This target is an acyl carrier protein from Hyphomicrobiales, possibly shown as a single domain. Proteins of this family carry growing fatty acid chains between enzymes.

Target sequence: MSTSTTKLADIIREALELPDTYPADKLMYSETPGWDSLAHMRIVAAVEEHFNIMMELDDITDFSDYDKGRAILIRHGV

The binder is a nanobody, a single antibody domain whose loops CDR1, CDR2 and CDR3 usually do most of the gripping. Residues are numbered straight along each chain, not by an antibody scheme.

Starting binder: EVQLVESGGGLVQAGGSLRLSCVASGITVEDYDLAWYRQPPGNERDWVATIMGTSTTYADSVKGRFTVSRDNAKNTLYLQMNSLEPEDTATYYCWDADNNIWGQGTLVTVSS

Predicted complex (target, then binder):
């Protein structure tokens, strides 16, 4: 598992105030406690800051869970 | 040590086809998230396609023309490129997103 993969899960967990052990594959918009539209934009901002990328509108709307977030990072080369 | 070696690039006329290969060592292509990128002359690297498990995704500019696939027995990732256009001219790179390892690249030139 890559360093980028581990960090993405940690960013989401931290923004949602979840335990460090919360399963990455259970991180889902509107399913995971606290992941509403406001938290979503906090997560997006934290990802952009950490990885030094600019998520496009299509990226932001596509970012519905951890796996989708990983795919976004891959197409940004991070 | 993870290594990725691209091959199959060359000169092709517009409308033609090429298949690029990326032979991996140090990883099993079946188990890793892999991508194709390309760098047109004088430009930055652009994402082309991703394979994650059985899921494949493509940049809009190549959808319907390019197909990524694996041959697990040969530990090789492929990029089948059809209906090539001069705008597809670039150096093509295989990328192991899990380990952040790039291949050396293979040059594709599409002439009109």
């Amino acid at each position: 598992m890559s360093t980028s993969t581990t960090k993405l899960a940690d960013i989401i967990r931290e923004a949602l105030e979840l335990p460090d052990t919360y399963p990455a594959d259970k991180l889902m918009y509107s399913e995971t406690p606290g992941w509403d539209s406001l938290a979503h934009m906090r997560i997006v901002a934290a990802v952009e800051e950490h990885f030094n990328i600019m998520m496009e509108l299509d990226d932001i709307t596509d970012f519905s869970d951890y796996d989708k977030g990983r795919a976004i990072l891959i197409r940004h080369g991070v | 040590e993870v290594q990725l070696v691209e091959s199959g690039g060359g000169l092709v006329q517009a409308g033609g086809s090429l298949r690029l290969s990326c032979v991996a060592s140090g990883i099993t292509v079946e188990d890793y998230d892999l991508a194709w990128y390309r760098q047109p002359p004088g430009n930055e690297r652009d994402w082309v396609a991703t394979i994650m498990g059985t899921s494949t995704t493509y940049a809009d500019s190549v959808k319907g023309r390019f197909t990524v696939s694996r041959d697990n027995a040969k530990n090789t990732l492929y990029l089948q490129m059809n209906s090539l256009e001069p705008e597809d001219t670039a150096t093509y790179y295989c990328w192991d997103a899990d380990n952040n390892i790039w291949g050396q690249g293979t040059l594709v030139t599409v002439s009109s």

The site lies where the target's two chain ends meet: the first few residues, and the last helix running into the tail. It offers positive charge at Arg70 and Arg75, negative charge at Asp67, and greasy surface at Ile74 and Val78. The starting binder already reaches it with all three loops and two framework residues, Tyr37 and Trp47.

Every structure here, and every effect on binding, is the output of a prediction model; none has been measured in a laboratory. The first incumbent is the starting binder, and each trial is compared with the incumbent of its moment.

## Trial 1: Ala35Asn + Thr50Ala

Problem: What happens when CDR1 takes the swap Ala35Asn while CDR2 takes Thr50Ala?

Solution: The modelled interaction gets much weaker, and the incumbent stays. In the incumbent, the binder's Thr50 rests against the target's Ile74, and Ala35 just grazes the same residue. With both swaps the model finds no placement it trusts, so new contacts can't be read. Asn35 may bring unwelcome polarity close to greasy Ile74, but the trial doesn't separate the two swaps.

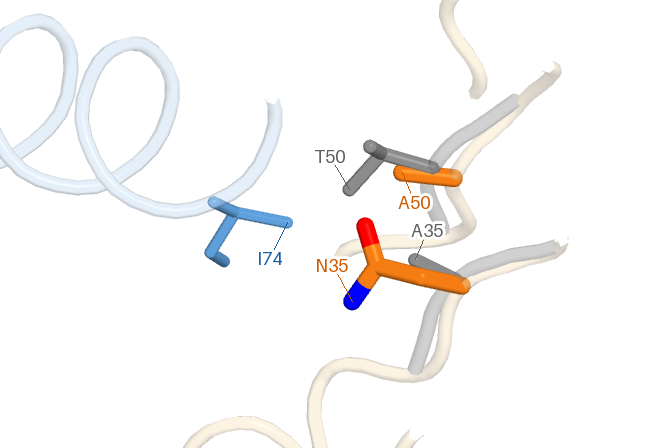
Thr50Ala and Ala35Asn laid onto the earlier design's pose, with the old side chains gray, the new ones orange and the target's Ile74 blue. Throughout, dashed lines are the polar contacts of just the one model drawn; the discussion ignores those that don't recur across predictions.

## Trial 2: Met52Leu + Ala97Phe

Problem: Can the binder exchange one greasy side chain for another in CDR2, Met52Leu, and also take a large ring in CDR3, Ala97Phe?

Solution: It scores far below the incumbent, which is kept. Met52 had lain across the target's Arg70, Ala71 and Ile74, with Ala97 touching Ile74. The variant's position on the target is too uncertain to show what replaces them. Both newcomers are greasy, as the site seems to allow, so the contacts don't explain the size of this drop.

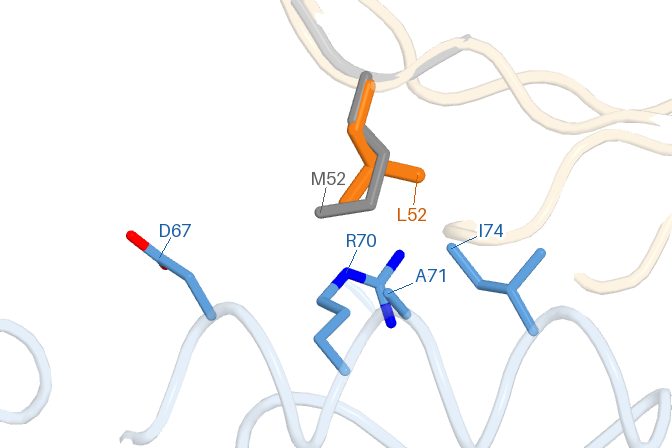
Met52Leu laid onto the earlier design's pose, beside the target's Asp67, Arg70, Ala71 and Ile74.

## Trial 3: Asp33Gln + Thr50Tyr

Problem: How does the binder fare with Asp33Gln in CDR1 and Thr50Tyr in CDR2?

Solution: Predicted affinity falls sharply, so the incumbent holds. Asp33 had formed a salt bridge with the target's Arg70 and touched Ile74, which Thr50 also met. No dependable arrangement emerges for the pair of swaps. A likely factor is that Gln33 has no charge with which to pair with Arg70, though Tyr50 could share the blame.

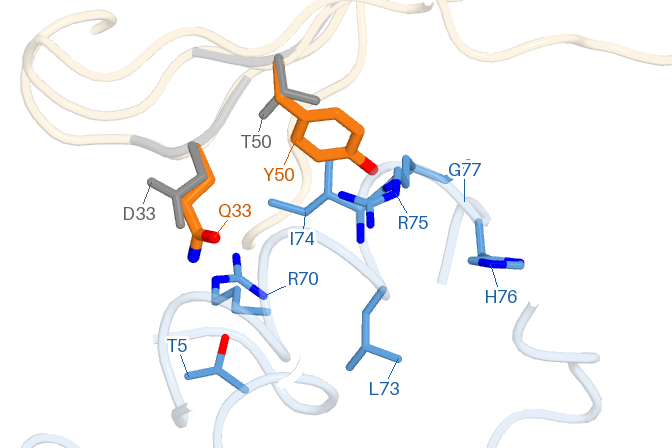
Thr50Tyr and Asp33Gln laid onto the earlier design's pose, near the target's Thr5, Arg70, Leu73, Ile74, Arg75, His76 and Gly77.

## Trial 4: Ala97Lys + Asp98Tyr

Problem: Two neighbours in CDR3 change together, Ala97Lys and Asp98Tyr. Does the loop still hold the target?

Solution: The predicted effect is strongly negative, and the incumbent remains. Before the change, Asp98 makes a salt bridge with the target's Arg70 while Ala97 sits against Ile74. Afterwards the modelled interface is too doubtful to interpret. Tyr98 can't supply the lost negative charge, which probably matters, but Lys97 arrives with it.

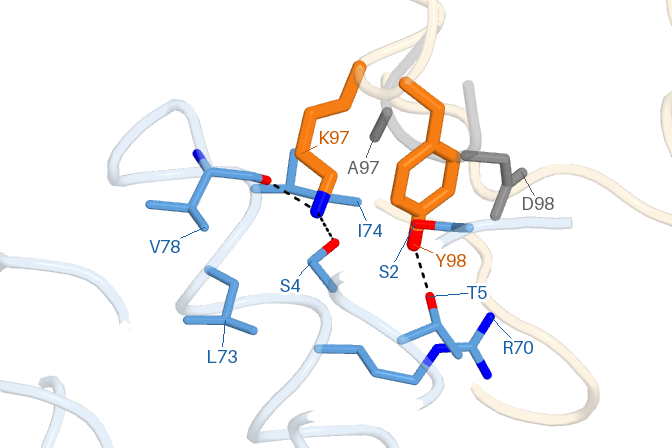
Asp98Tyr and Ala97Lys, with the target's Ser2, Ser4, Thr5, Arg70, Leu73, Ile74 and Val78.

## Trial 5: Met52Tyr + Asp98Thr

Problem: What does the binder gain or lose with Met52Tyr in CDR2 and Asp98Thr in CDR3?

Solution: This variant scores far below the incumbent, which carries on. The old Met52 covers the target's Arg70, Ala71 and Ile74, and the old Asp98 pairs with Arg70. The model gives no reliable new contacts for either position. Thr98 is uncharged, so losing the salt bridge is a plausible cause; the part played by Tyr52 is unknown.

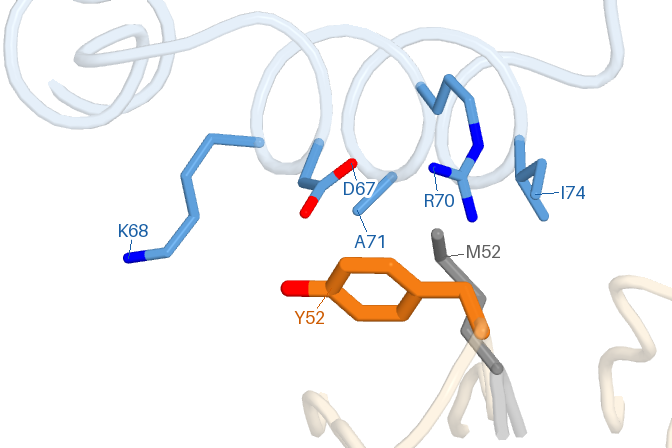
Met52Tyr, with the target's Asp67, Lys68, Arg70, Ala71 and Ile74.

## Trial 6: Ala35Asn + Asp98His

Problem: Does Asp98His in CDR3 work when CDR1 also carries Ala35Asn?

Solution: The modelled interaction becomes much weaker, leaving the incumbent in place. Asp98 had a salt bridge with the target's Arg70; Ala35 made only a slight contact with Ile74. Neither new side chain can be placed with confidence. His98 can't offer the negative charge that Arg70 had, which may account for much of the loss, with Asn35 as a possible contributor.

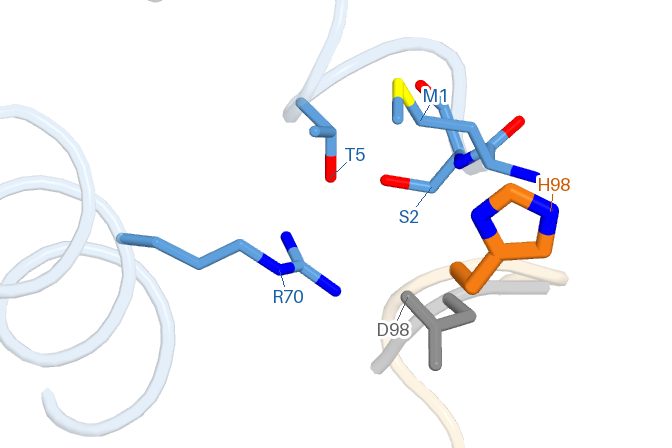
Asp98His laid onto the earlier design's pose, near the target's Met1, Ser2, Thr5 and Arg70.

## Trial 7: Trp95Tyr + Asp98Arg

Problem: In CDR3, Trp95Tyr keeps an aromatic ring and Asp98Arg reverses a charge. What does the model make of the pair?

Solution: Predicted affinity drops by a large margin, and the incumbent is retained. Trp95 had spread over the target's Ile74, Gly77 and Val78, while Asp98 paired with Arg70. What the variant touches can't be established. Arg98 would set positive charge near positive Arg70, a probable source of repulsion, though the smaller Tyr95 may also cost something.

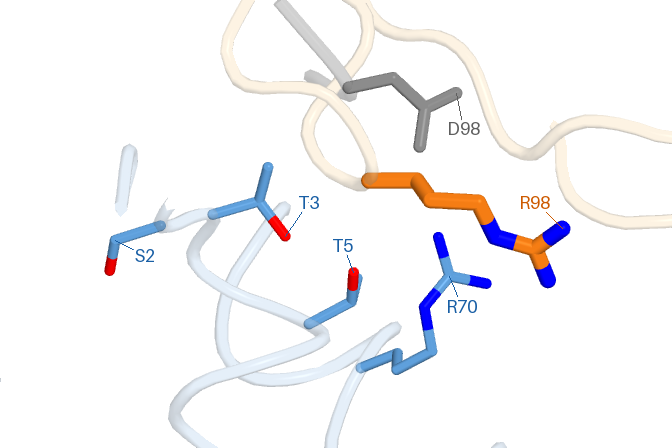
Asp98Arg, with the target's Ser2, Thr3, Thr5 and Arg70.

## Trial 8: Asp33Pro + Thr50Ala

Problem: Can CDR1 accept Asp33Pro if CDR2 takes Thr50Ala?

Solution: The effect is predicted to be strongly negative, so the incumbent stands. Asp33 had bridged to the target's Arg70 and leaned on Ile74, where Thr50 also made contact. The new design has no trustworthy pose from which to read contacts. Pro33 has no charge for Arg70, a reasonable partial explanation, but Ala50 changes at the same time.

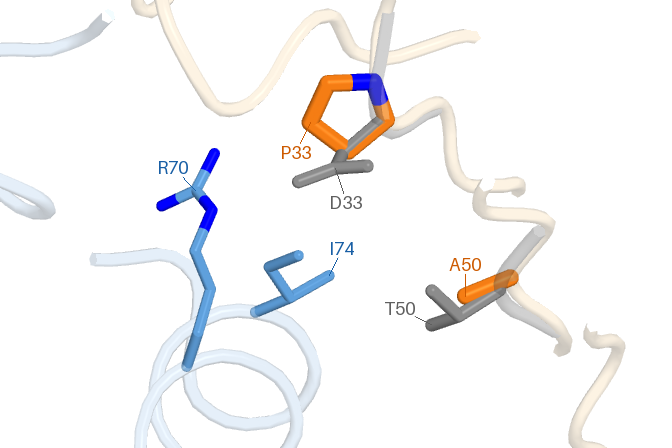
Asp33Pro and Thr50Ala laid onto the earlier design's pose, beside the target's Arg70 and Ile74.

## Trial 9: Asp33Trp + Ala35Phe

Problem: Two large rings enter CDR1 through Asp33Trp and Ala35Phe. Do they improve the fit?

Solution: They score far below the incumbent, which isn't replaced. The incumbent's Asp33 joins the target's Arg70 in a salt bridge and touches Ile74, with Ala35 at the edge of that contact. The model can't say with any certainty where the rings go. Trp33 adds greasy surface but gives up the charge, and that exchange seems a poor one here; Phe35 remains a second suspect.

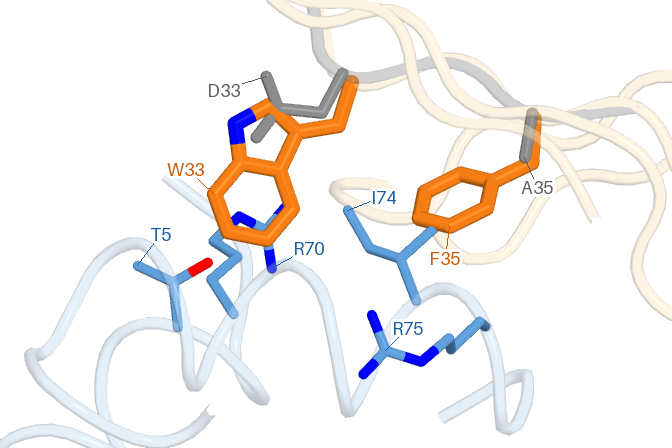
Asp33Trp and Ala35Phe laid onto the earlier design's pose, near the target's Thr5, Arg70, Ile74 and Arg75.

## Trial 10: Met52Lys + Ala97Ser

Problem: What if CDR2 gains a positive charge through Met52Lys while CDR3 takes the small polar swap Ala97Ser?

Solution: The modelled interaction is much weaker, and the incumbent survives. Met52 had touched the target's Arg70, Ala71 and Ile74; Ala97 had touched Ile74. The variant leaves no firm interface to compare. Lys52 would probably be repelled by Arg70, although the trial can't clear Ser97.

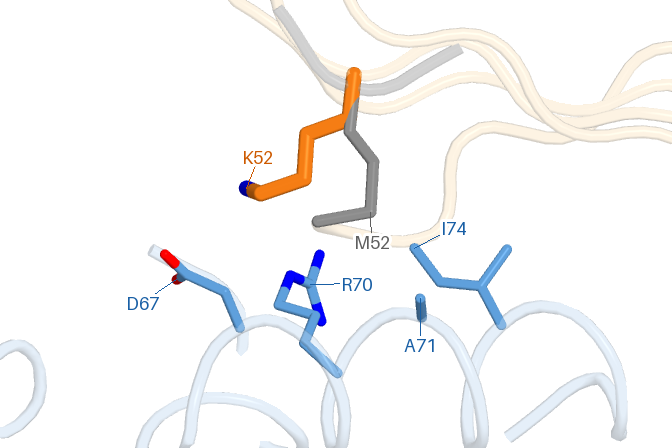
Met52Lys laid onto the earlier design's pose, with the target's Asp67, Arg70, Ala71 and Ile74.

## Trial 11: Gly53Lys + Ala97Phe

Problem: Ala97Phe returns in CDR3, this time beside Gly53Lys in CDR2 and with Met52 unchanged. How does it do?

Solution: Predicted affinity rises, and this variant becomes the incumbent. Ala97 had met only the target's Ile74. Phe97 reaches Ser4, Arg70, Leu73, Ile74 and Val78, and its backbone hydrogen-bonds to Ser2. In exchange, Asp33 loses touch with Ile74, and Met52 with Arg70 and Ile74. The broad ring probably suits this greasy patch. Position 53 has no lasting target contact before or after, yet Lys53 can't be ruled out as a contributor, especially as Phe97 fared badly beside Leu52.

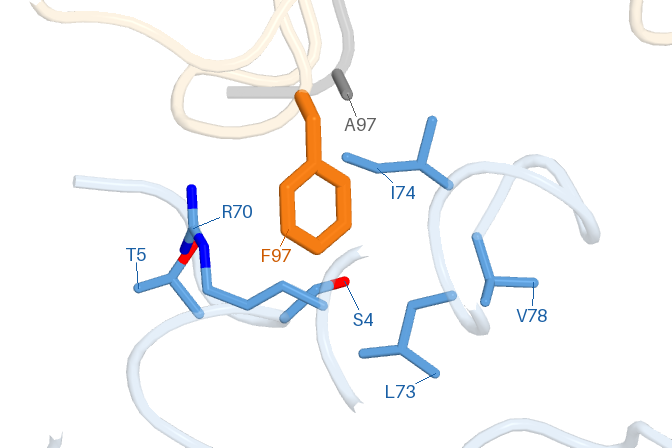
Ala97Phe, with the target's Ser4, Thr5, Arg70, Leu73, Ile74 and Val78.

## Trial 12: Trp95His + Asn100Asp

Problem: With Phe97 now in place, can CDR3 also take Trp95His and Asn100Asp?

Solution: The variant scores far below the incumbent, so Trp95 and Asn100 stay. Trp95 covers the target's Ile74, Gly77 and Val78, whereas Asn100 only brushes Ser2. No pose is secure enough to show what the new residues do. His95 is smaller and more polar than Trp95, so it likely covers the greasy surface less well, but Asp100 isn't tested separately.

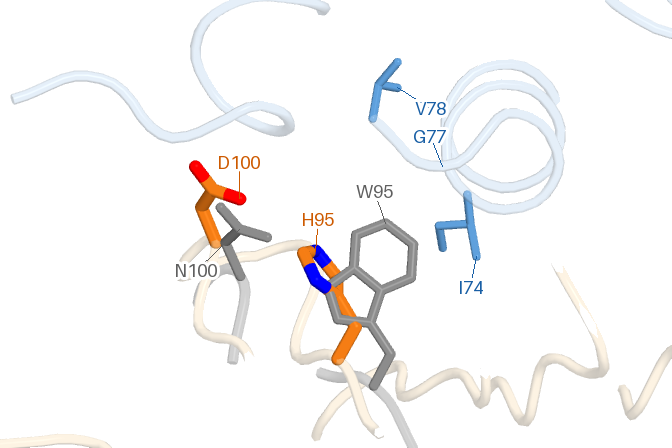
Trp95His and Asn100Asp, with the target's Ile74, Gly77 and Val78.

## Trial 13: Asp33Ser + Met52Leu

Problem: Is a small polar residue enough at position 33 in CDR1, if Asp33Ser comes with Met52Leu in CDR2?

Solution: The modelled interaction gets weaker, though not drastically, and the incumbent is kept. This time the pose can be read. Ser33 hydrogen-bonds to the target's Arg70 where Asp33 had a salt bridge, and Leu52 keeps Met52's contacts with Asp67 and Ala71. Phe97 gains Thr5 but loses Val78. Trading a charged pair for an uncharged hydrogen bond is the likeliest cost, with some doubt because Leu52 came too.

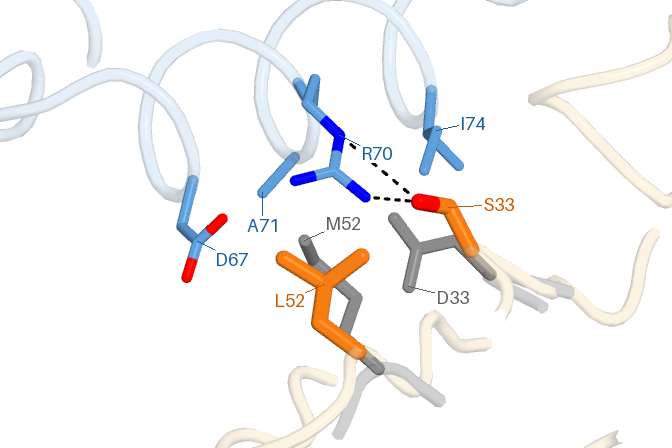
Met52Leu and Asp33Ser, with the target's Asp67, Arg70, Ala71 and Ile74.

## Trial 14: Asp33Glu + Thr54Val

Problem: Asp33Glu keeps the negative charge in CDR1 on a longer side chain, and Thr54Val removes a polar group from CDR2. Is the charge enough?

Solution: The predicted effect is strongly negative, and the incumbent goes on unchanged. Asp33 pairs with the target's Arg70; Thr54 has only a marginal contact with Asp67. The model loses its certainty about how the variant sits. Glu33's extra length may spoil the fit, but Val54 changes as well, and the contacts don't settle the matter.

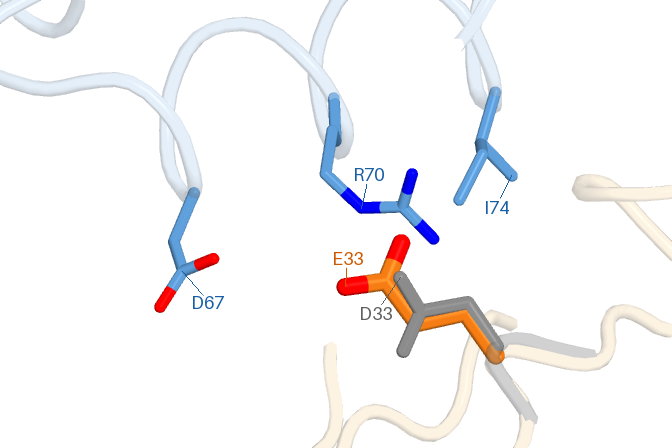
Asp33Glu laid onto the earlier design's pose, near the target's Asp67, Arg70 and Ile74.

## Trial 15: Leu34Met + Thr57Asp

Problem: Neither Leu34 in CDR1 nor Thr57 in CDR2 has a lasting contact with the target. What do Leu34Met and Thr57Asp do?

Solution: The pair scores above the incumbent and takes its place. Asp57 forms a salt bridge with the target's Arg75, while Met34 still makes no steady contact. There are costs: Phe97 no longer touches Val78, and Asp98 gives up a hydrogen bond to Thr5. The new pairing of opposite charges is the likely benefit, though a quiet contribution from Met34 can't be excluded.

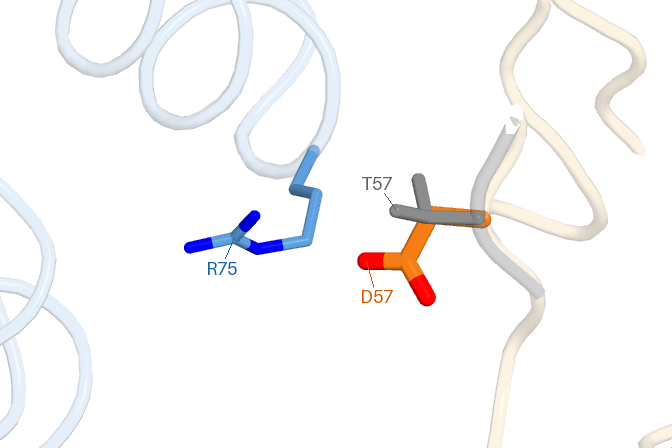
Thr57Asp, with the target's Arg75.

## Trial 16: Met52Leu + Phe97Trp

Problem: Would a still larger ring serve CDR3 better, with Phe97Trp made alongside Met52Leu?

Solution: Predicted affinity falls, by a moderate step, and the incumbent remains. Trp97 still touches the target's Ser4, Thr5, Arg70, Leu73 and Ile74, and its side chain hydrogen-bonds to the backbone of Val78. It loses the backbone hydrogen bond to Ser2 that Phe97 had. Leu52 keeps Asp67 but not Ala71, and Asp98 loses its salt bridge with Arg70. That lost charge pairing probably outweighs the gain, whichever swap causes it.

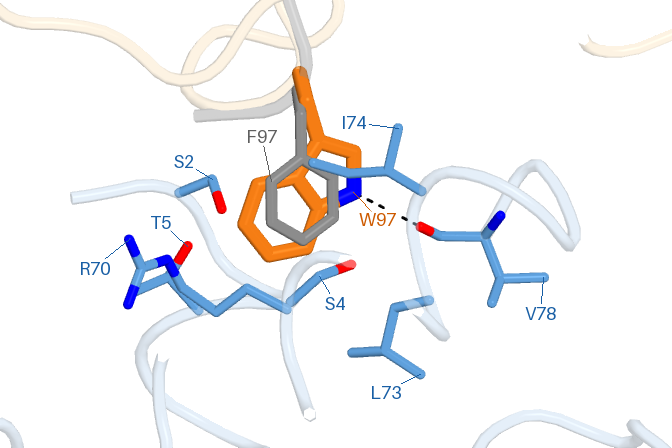
Phe97Trp, with the target's Ser2, Ser4, Thr5, Arg70, Leu73, Ile74 and Val78.

## Trial 17: Asp33Tyr + Asp98Gln

Problem: Asp33 and Asp98 both pair with the target's Arg70. What if both negative charges go at once, through Asp33Tyr and Asp98Gln?

Solution: The modelled interaction collapses to a much weaker one, and the incumbent is untouched. Besides the two salt bridges, Asp98's backbone hydrogen-bonds with Ser2. None of this can be traced in the variant, whose pose is unreliable. Arg70 is left without either charged partner, which is probably the main harm, but the trial can't rank the two positions.

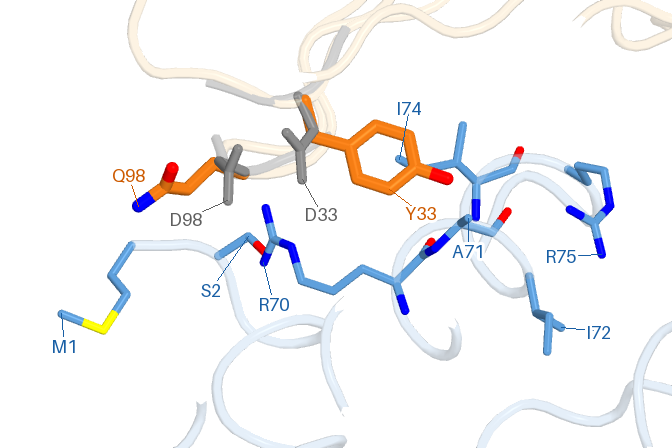
Asp33Tyr and Asp98Gln laid onto the earlier design's pose, near the target's Met1, Ser2, Arg70, Ala71, Ile72, Ile74 and Arg75.

## Trial 18: Met52Asn + Phe97Glu

Problem: How does the interface respond to polar Met52Asn in CDR2 and charged Phe97Glu in CDR3?

Solution: It scores far below the incumbent, which stays. Met52 touches the target's Asp67 and Ala71. Phe97 covers Ser4, Thr5, Arg70, Leu73 and Ile74, and its backbone holds Ser2. The model offers no credible substitute for these contacts. Glu97 would place a charge against greasy Leu73 and Ile74, a likely penalty, but Asn52 may add its own.

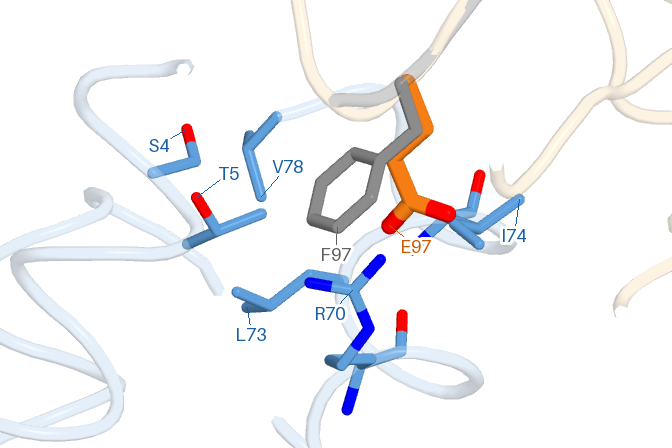
Phe97Glu laid onto the earlier design's pose, with the target's Ser4, Thr5, Arg70, Leu73, Ile74 and Val78.

## Trial 19: Asp57Gln + Phe97Leu

Problem: Can the binder do without the charge at position 57 and the ring at position 97, taking Asp57Gln and Phe97Leu?

Solution: Predicted affinity falls steeply, and the incumbent is kept. Asp57 had its salt bridge with the target's Arg75, and Phe97 its wide contact from Ser4 to Ile74 plus the backbone bond to Ser2. Neither can be followed into the variant, which has no dependable pose. Gln57 can't form a salt bridge, a plausible cause, while Leu97 gives up the aromatic ring at the same moment.

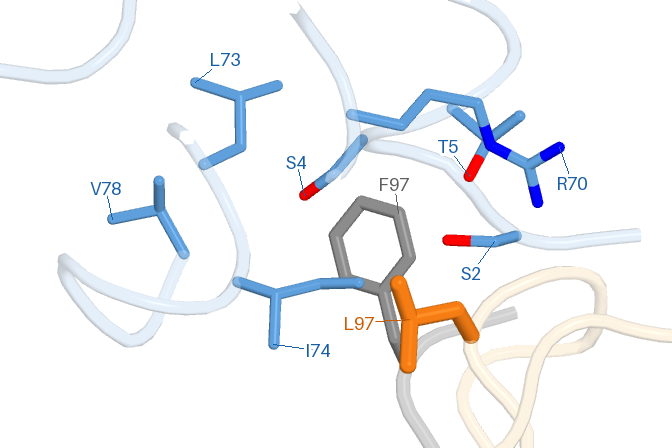
Phe97Leu, with the target's Ser2, Ser4, Thr5, Arg70, Leu73, Ile74 and Val78.

## What the target wants

The best design overall is the variant from trial 15, which carries Leu34Met, Gly53Lys, Thr57Asp and Ala97Phe. It is predicted to bind far better than the starting binder, and the model is moderately confident of its interface.

Final binder: EVQLVESGGGLVQAGGSLRLSCVASGITVEDYDMAWYRQPPGNERDWVATIMKTSTDYADSVKGRFTVSRDNAKNTLYLQMNSLEPEDTATYYCWDFDNNIWGQGTLVTVSS

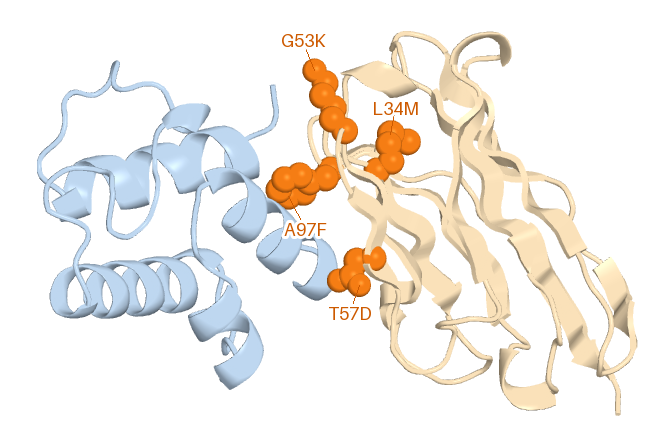
The whole final complex, with the target pale blue, the binder pale orange and the side chains that differ from the start shown as orange spheres.

Which features do the predictions favor? Negative charge facing the target's arginines comes first. Asp33 and Asp98 both pair with Arg70, and every swap tried at either position scores lower, always with a partner change. Ser33, which keeps a hydrogen bond to Arg70, comes with a smaller loss than the other replacements there. Glu33 suggests that charge alone may not be enough. Asp57, facing Arg75, arrives with a gain.

Greasy and aromatic surface comes next. Position 97 favors Phe, given the right company: it fails beside Leu52 in the starting binder but succeeds beside Lys53. Trp, Leu and Glu in its place all come with losses. Trp95 covers Ile74, Gly77 and Val78, and both Tyr and His score far lower there. Met52 is best left alone, since Leu, Tyr, Lys and Asn all accompany losses. Thr50 and the small Ala35 also look worth keeping, on thinner evidence.

What should a designer avoid? Chiefly, removing or reversing the charges that face Arg70, and putting polar or charged groups where Phe97 and Trp95 meet greasy surface. Because all the swaps came in pairs, these remain leanings, not proofs. The roles of Met34 and Lys53, which have no lasting contact with the target, stay open, and Tyr37 and Trp47 were never varied.